A nanobody against a phage protein from Bhargavaea

The target was a phage protein from Bhargavaea, possibly a single domain of it, with the sequence: MNDDVLKKSETNETTYLGESRERIRRKLELLLETIPEGIEKAESGDTEYTAAYLSAIEKIIIAILEEEAIAFERLVTRQE

The starting binder was a nanobody (VHH) of 115 residues: QVQLQESGGGLVQAGGSLRLSCAASGSISSFDYVTWYRQAPGKQREWVATMFEDGQLLYASSVEGRFTLSRDNAKNTVYLQMNSLKPEDTAVYYCNLLSPAFDYWGQGTQVTVSS

Computed backbone of the complex, before any changes:
């Protein structure tokens, strides 16, 4: 009856969540690439560049948290 | 589906310049990051530079001061201007577009810097 529709819907959400996790992993990889450069700027005493790297790290973290919030909202909404 | 196409690579002598382009076949007005990576033979992929959606720019220390990111929204294109090129800049350069909805890669463009 509607099992195939429910399975397709569940598969679509699983695909979205899998893709969302992959994007988060990529943002985490970007953090791993930027942190050593930020450490170098901080060790050299370059306050302006250090602040720029901290701002960029903050933006990446916020984007990760926003992605997680969207993914969680889709799970909660689907359970209703 | 959006496709990314890098271009502008080639052979250049040390001290020379190249301008790489990353052109999208669709709109890129909504993205978190446009990132250039490079990969030399036998080495791991290396982060080069990232442009954030708000226009903030970050560069790897190895290229800072020599490479400049820019974009042309009307053409859905991001540019990497590479000046004062060195043999160690030799690599395949890839662009990556990342957003909540998209994770697209180009196929790469070869840059070869001879001494």

The site lay on the target's helices. One stretch ran from Tyr16 through the basic residues Arg23, Arg25, Arg26 and Lys27 to Leu30, Glu33, Thr34 and Glu37. Another ran from Ala52 and Tyr53 through Ser55, Ala56, Lys59, Ile60 and Ala63 to Glu66, Glu67 and Ile70. Residues are numbered sequentially along each chain, without an antibody numbering scheme, and CDR1, CDR2 and CDR3 denote the nanobody's variable loops.

All structures and binding outcomes here were predicted by computation, with no measured affinities behind them. Each mutant was made from the best design so far and compared with it, beginning with the starting nanobody, which could not be placed on the target with confidence.

(1) The edit D32S, in CDR1, made no appreciable difference in silico. It exchanged a negatively charged side chain for a small, neutral hydroxyl-bearing one. Neither version of the nanobody had a reliable pose, so there were no contacts to compare, and removing this charge was evidently not enough to settle the binder on the target. Asp32 was retained.

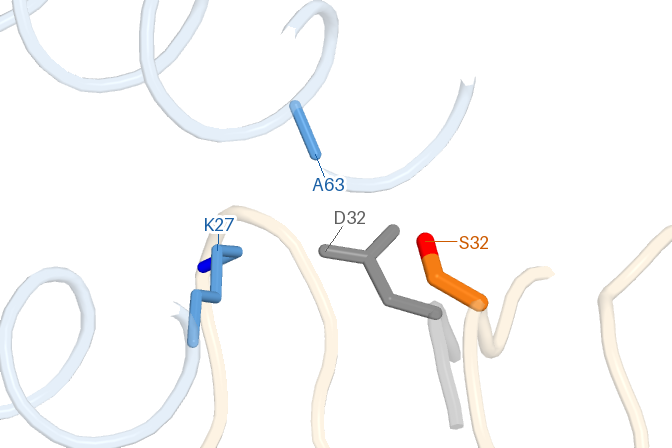
The D32S edit near target Lys27 and Ala63, with the old side chain gray, the new one orange and the target's residues blue, as in all the close-ups. Throughout, dashed lines are the polar contacts of just the one model drawn; only those that persist from model to model count as bonds in the text.

(2) With F52I, in CDR2, the mutant outperformed the starting design in silico. A credible pose emerged, in which binder Ile52 rested against target Ala56 and Lys59. Isoleucine is as hydrophobic as phenylalanine but more compact, and it may have fitted more easily against the alanine's methyl group and the hydrocarbon stem of the lysine. The earlier pose was too uncertain to show what the ring had been doing. This mutant became the best design so far.

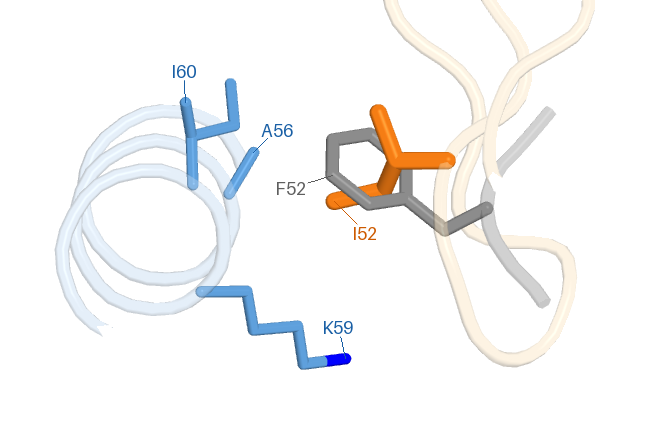
The F52I edit, with target Ala56, Lys59 and Ile60.

(3) The predicted effect of Y33H, in CDR1, was negative. Binder Tyr33 had lain against target Leu30 and Ile60, and with histidine in its place the pose was no longer dependable. Histidine keeps an aromatic ring, but a smaller and more polar one, which probably made a poorer partner for these aliphatic side chains. Tyrosine stayed.

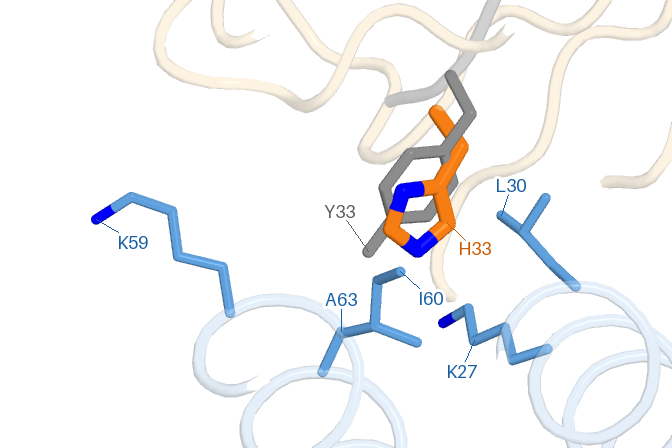
The Y33H edit, with target Lys27, Leu30, Lys59, Ile60 and Ala63.

(4) The edit L98E, in CDR3, had a positive predicted effect. Leu98 had only grazed target Arg26 and Lys27, whereas Glu98 formed salt bridges with both and packed against Arg23. The likely explanation was that a carboxylate complemented this basic cluster as leucine could not. Other contacts shifted too. Binder Leu58 reached target Leu30, while binder Trp47 and Ser61 lost contact with target Glu37, and binder Tyr59 lost a backbone hydrogen bond to target Tyr53. Binder Glu64 also came near the like-charged Glu37. The gain came despite these apparent costs, and L98E was carried forward with F52I.

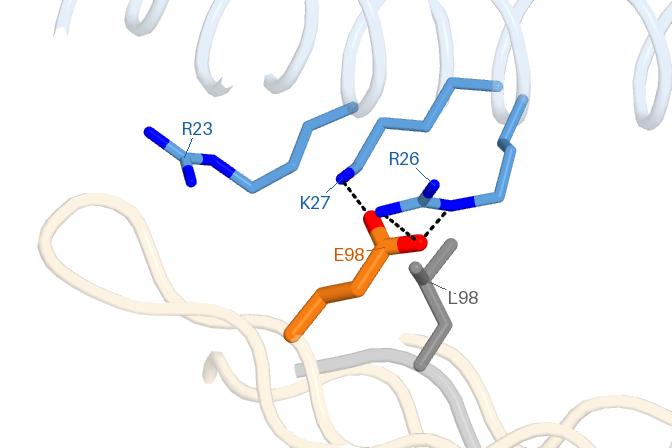
The L98E edit, with target Arg23, Arg26 and Lys27.

(5) Combining Y33H in CDR1 with D103Y in CDR3 gave a mutant that underperformed badly in silico. In the best design so far, binder Tyr33 touched target Lys27, Leu30, Ile60 and Ala63, while binder Asp103 lay against Arg23 and made a salt bridge with Arg26. The mutant had no trustworthy pose. Histidine had already been unfavorable on its own, and losing an acid beside the arginines may have added to the damage, although D103Y was not tested separately. Both edits were dropped.

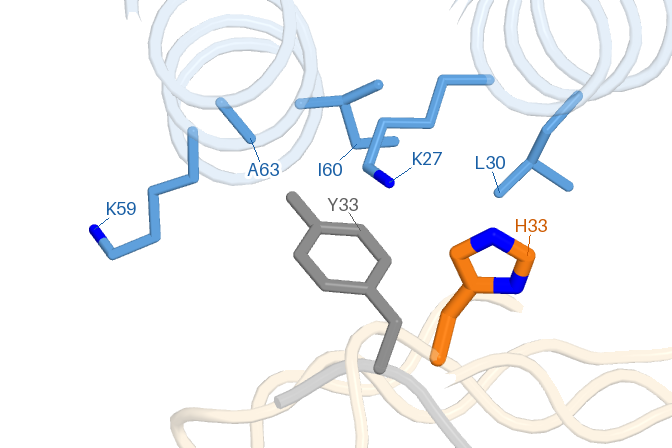
The Y33H edit of this mutant, with target Lys27, Leu30, Lys59, Ile60 and Ala63.

(6) For L58K, in CDR2, the predicted effect was strongly negative. Binder Leu58 had nestled against target Leu30, Tyr53 and Ala56, a largely nonpolar patch, and the lysine mutant could not be positioned with confidence. A charged amine is costly to withdraw from water without a compensating partner, which plausibly made lysine a poor substitute on this surface. Leucine was kept.

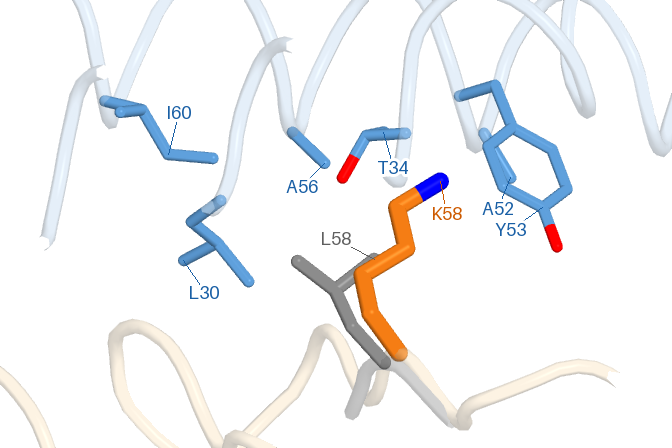
The L58K edit, laid onto the earlier design's pose, with target Leu30, Thr34, Ala52, Tyr53, Ala56 and Ile60.

(7) The S99G mutant, altered in CDR3, underperformed in silico. Ser99 had only brushed target Arg23, and Gly99 made no persistent contact. The larger changes lay elsewhere: binder Gln56 lost its hydrogen bonds to target Lys59 and the Ala52 backbone, along with its packing on Ala56. It found target Ser55 instead, while binder Trp47 met Thr34 and binder Glu64 paired with Lys41. Glycine may have changed the loop's flexibility and thus the seating of the nanobody, but the local contacts did not explain the result. Ser99 remained.

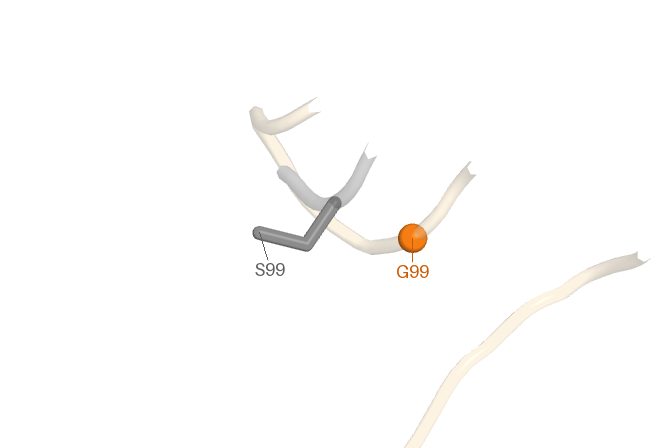
The S99G edit, with no target residue near enough to be drawn.

(8) Together, Y33G in CDR1 and D103E in CDR3 had a large negative predicted effect. No reliable pose survived. Glycine removed the whole side chain that had spanned target Lys27, Leu30, Ile60 and Ala63, whereas glutamate preserved the charge beside Arg23 and Arg26 and merely lengthened its reach. The missing ring was the more obvious suspect, but the pairing left the contribution of each edit unresolved. Neither was adopted.

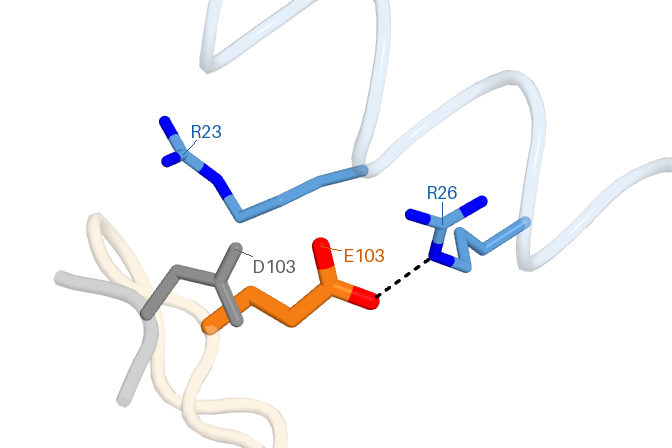
The D103E edit of this mutant, with target Arg23 and Arg26.

(9) The mutant carrying I52F and L58R, both in CDR2, underperformed the best design so far in silico. Binder Phe52 touched target Ala56 and Ile60, where isoleucine had touched Ala56 and Lys59. Binder Arg58 kept the contact with target Tyr53 but not those with Leu30 and Ala56. Binder Tyr33 also left Ala63 and Gln56 left Ala56 and Lys59, although Pro100 gained packing against target Glu66 and Glu67. Both edits reversed or resembled changes already seen to matter, so the loss could not be assigned to either, and both were discarded.

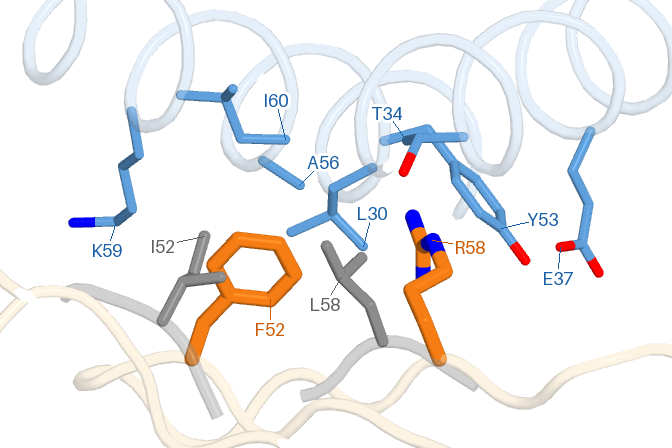
The L58R and I52F edits, with target residues including Leu30, Tyr53, Ala56, Lys59 and Ile60.

(10) The predicted effect of E53R, in CDR2, was essentially neutral. Binder Glu53 had made only glancing contact with target Lys59 and Ala63, and Arg53 was similarly tentative with Lys59 and Glu66. Neither formed a salt bridge, which may explain why a full reversal of charge mattered so little. Glu53 was left in place.

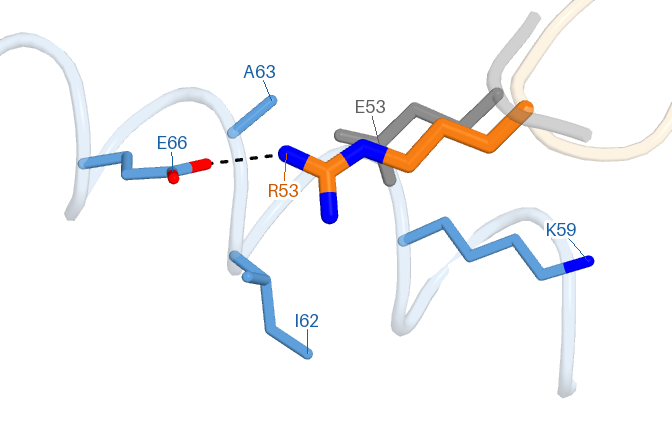
The E53R edit, with target Lys59, Ile62, Ala63 and Glu66.

(11) A pair of CDR3 edits, N96I and F102L, caused the mutant to underperform by a wide margin in silico. Binder Asn96 had been only marginally in touch with target Arg26, and Phe102 with Arg23, yet the pose became unreliable when they were replaced. Such faint contacts did not account for so large a loss. One or both residues may have supported the loop that presented Glu98 and Asp103 to the target. The original residues were kept.

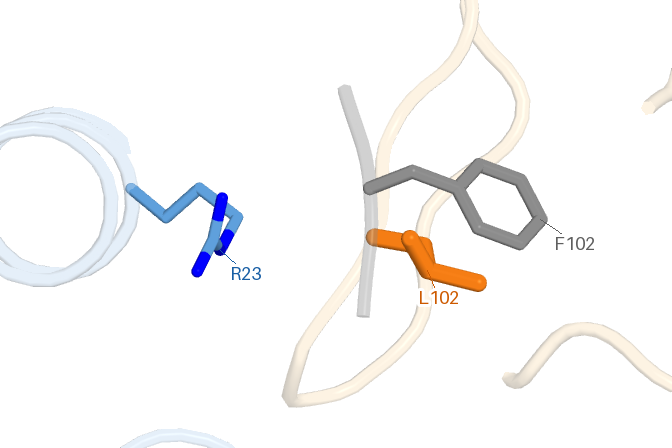
The F102L edit of this mutant, with target Arg23.

(12) With L57I in CDR2 and P100K in CDR3, the predicted effect was positive. Binder position 57 had no lasting contact with the target as either leucine or isoleucine. Pro100 had skimmed target Arg23, Glu67 and Ile70, whereas Lys100 formed a salt bridge with Glu66. Elsewhere, binder Trp47 gained packing against target Thr34, Ile52 against Ile60 and Asp54 against Lys59, while Gln56 gave up its hydrogen bond to Lys59. The new charge pair was an attractive explanation, but neither edit was tested alone. Both were carried forward in the new best design so far.

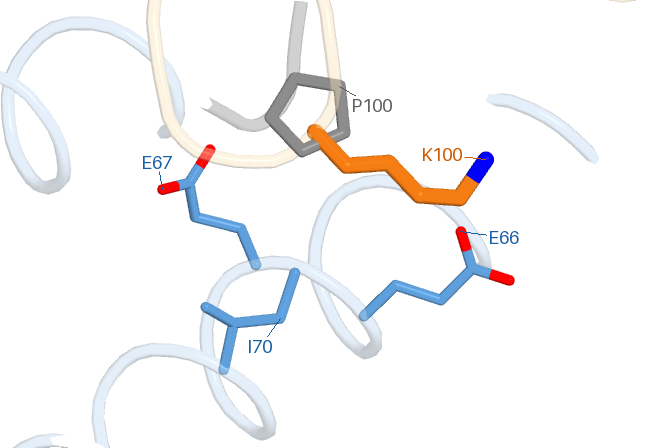
The P100K edit of this mutant, with target Glu66, Glu67 and Ile70.

(13) Made alone on this background, the CDR2 reversion I52F had a sharply negative predicted effect. Phe52 touched the same target residues as Ile52, namely Ala56, Lys59 and Ile60, but its neighbors were disturbed. Binder Tyr33 lost Ile60 and Ala63 and moved onto Leu30, which binder Thr50 no longer reached. A new salt bridge from binder Arg45 to target Glu29 and a restored hydrogen bond from Gln56 to Lys59 did not compensate. The phenyl ring may have competed with Tyr33 for room around Ile60. Isoleucine was retained.

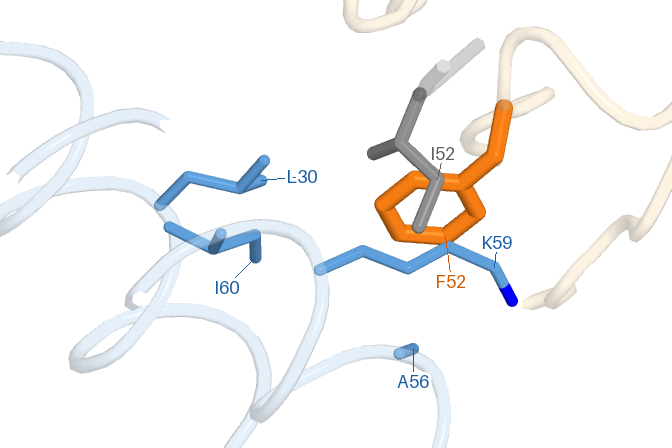
The I52F edit, with target Leu30, Ala56, Lys59 and Ile60.

(14) The Y33L mutant, changed in CDR1, underperformed markedly in silico. Binder Leu33 still met target Lys27 and Ile60 but fell short of Ala63, and binder Leu58 lost its contact with Leu30. Hydrophobic character alone was therefore insufficient here. With the compact Ile52 nearby, leucine probably left part of the surface unfilled, and the edit was set aside.

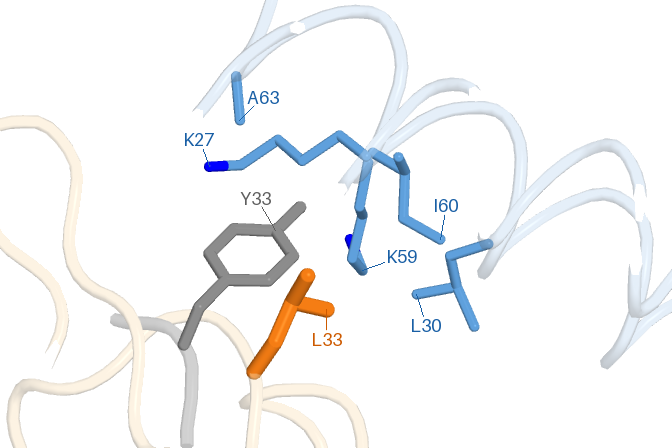
The Y33L edit, with target Lys27, Leu30, Lys59, Ile60 and Ala63.

(15) When Y33L and I52F were made together, the mutant performed about as well in silico as the best design so far. Binder Leu33 only just reached target Lys27, while Phe52 covered Ala56, Lys59 and Ile60. Binder Gln56 regained its hydrogen bond to Lys59, and Trp47 and Leu58 lost their contacts with target Thr34 and Leu30, respectively. Since each edit alone had been very unfavorable, the two positions appeared to be coupled: a smaller residue at 33 may have made room for a ring at 52, which in turn supplied the missing bulk. The exchange brought no advantage and was not adopted.

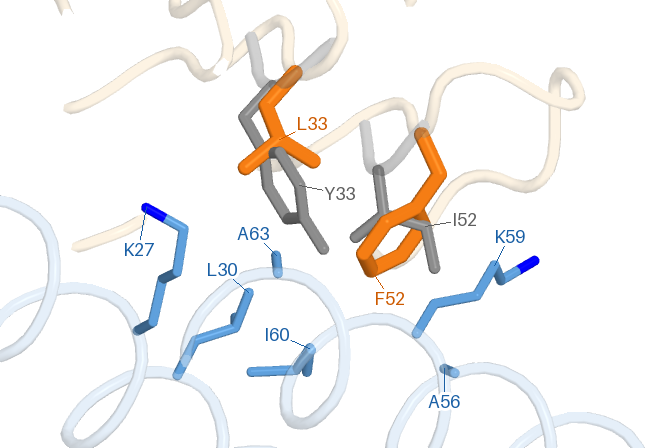
The I52F and Y33L edits, with target Lys27, Leu30, Ala56, Lys59, Ile60 and Ala63.

(16) Pairing Y33L in CDR1 with S99G in CDR3 gave a negative predicted effect. Binder Leu33 held on to target Lys27 but lost Ile60 and Ala63, and position 99 stayed clear of the target with either side chain. Binder Leu58 again left Leu30, while Ala101 gained target Ile70 and Asp32 approached the like-charged Glu66. The decline was milder than with Y33L alone, although S99G had itself been unfavorable earlier, and the contacts gave no clear reason for this. Neither edit was kept.

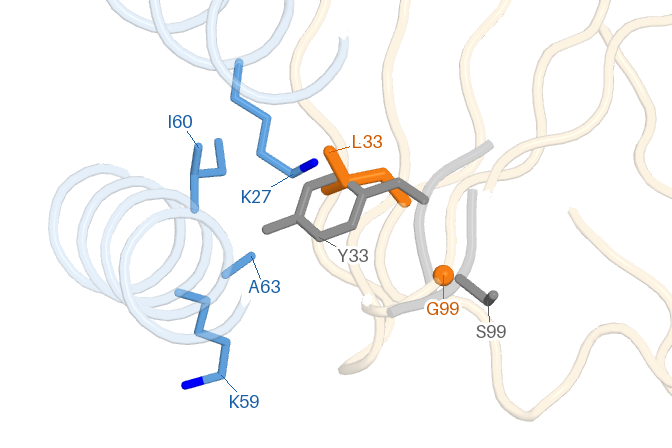
The Y33L and S99G edits, with target Lys27, Lys59, Ile60 and Ala63.

(17) The edit E53S, in CDR2, led the mutant to underperform severely in silico. Binder Glu53 had sat close to target Glu66, a potentially repulsive arrangement that serine removed. Ser53, however, made only slight contact with Lys59, and binder Tyr33 lost its packing against Ile60. Because arginine had been tolerated at this position in an earlier design, side-chain length may have mattered more than charge, though the contacts did not establish this. Glu53 stayed.

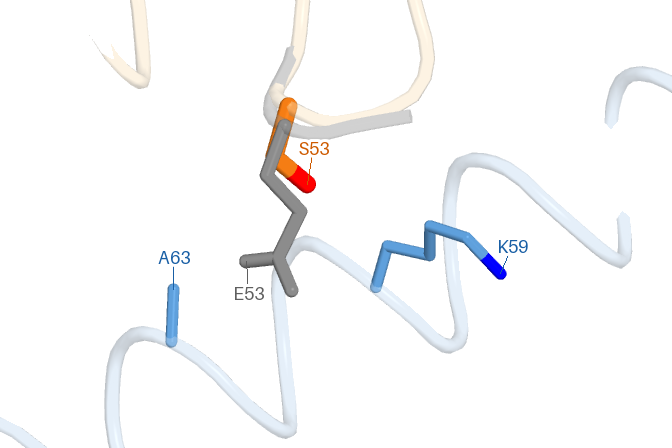
The E53S edit, with target Lys59 and Ala63.

The best design overall was mutant 12, which carried F52I, L57I, L98E and P100K. It far outperformed the starting nanobody in silico, and its interface was predicted with moderate confidence. Its sequence was: QVQLQESGGGLVQAGGSLRLSCAASGSISSFDYVTWYRQAPGKQREWVATMIEDGQILYASSVEGRFTLSRDNAKNTVYLQMNSLKPEDTAVYYCNLESKAFDYWGQGTQVTVSS

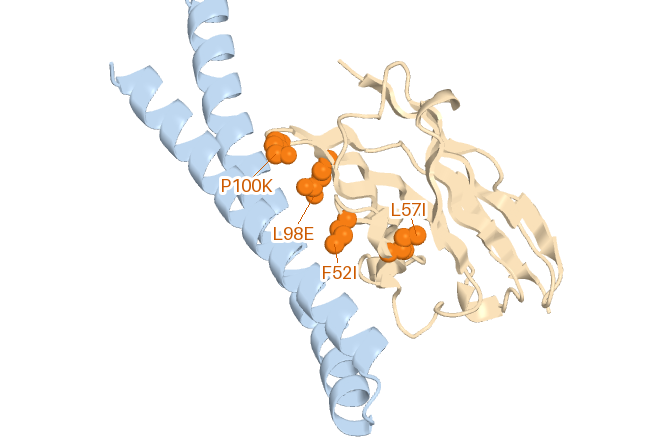
The whole final complex, with the target pale blue, the binder pale orange and the side chains that differ from the start shown as orange spheres.

On this target, the predictions favored a hydrophobic center bordered by complementary charges. Binder Tyr33 and Ile52 covered the surface around target Ile60, and an aromatic ring at one of these positions with an aliphatic residue at the other fared best. Binder Leu58, Thr50 and the framework residue Trp47 gathered around target Leu30, with leucine preferred at 58. The basic cluster of target Arg23, Arg26 and Lys27 was met by acids at binder positions 98 and 103, the evidence being clearest for Glu98. Framework Tyr37 and Trp105 also packed against Arg26, and Ala101 lay against target Tyr16 while forming a backbone hydrogen bond to Arg23. At the acidic edge, binder Lys100 paired with target Glu66, although its benefit was seen only together with L57I.

The predictions disfavored large rings at both 33 and 52, shrinking Tyr33 without compensation, a positive charge at 58, glycine at 99, and replacing Asn96 and Phe102 together. At binder position 53 they favored a long side chain, of either charge, over serine, even though the serine relieved an apparent repulsion.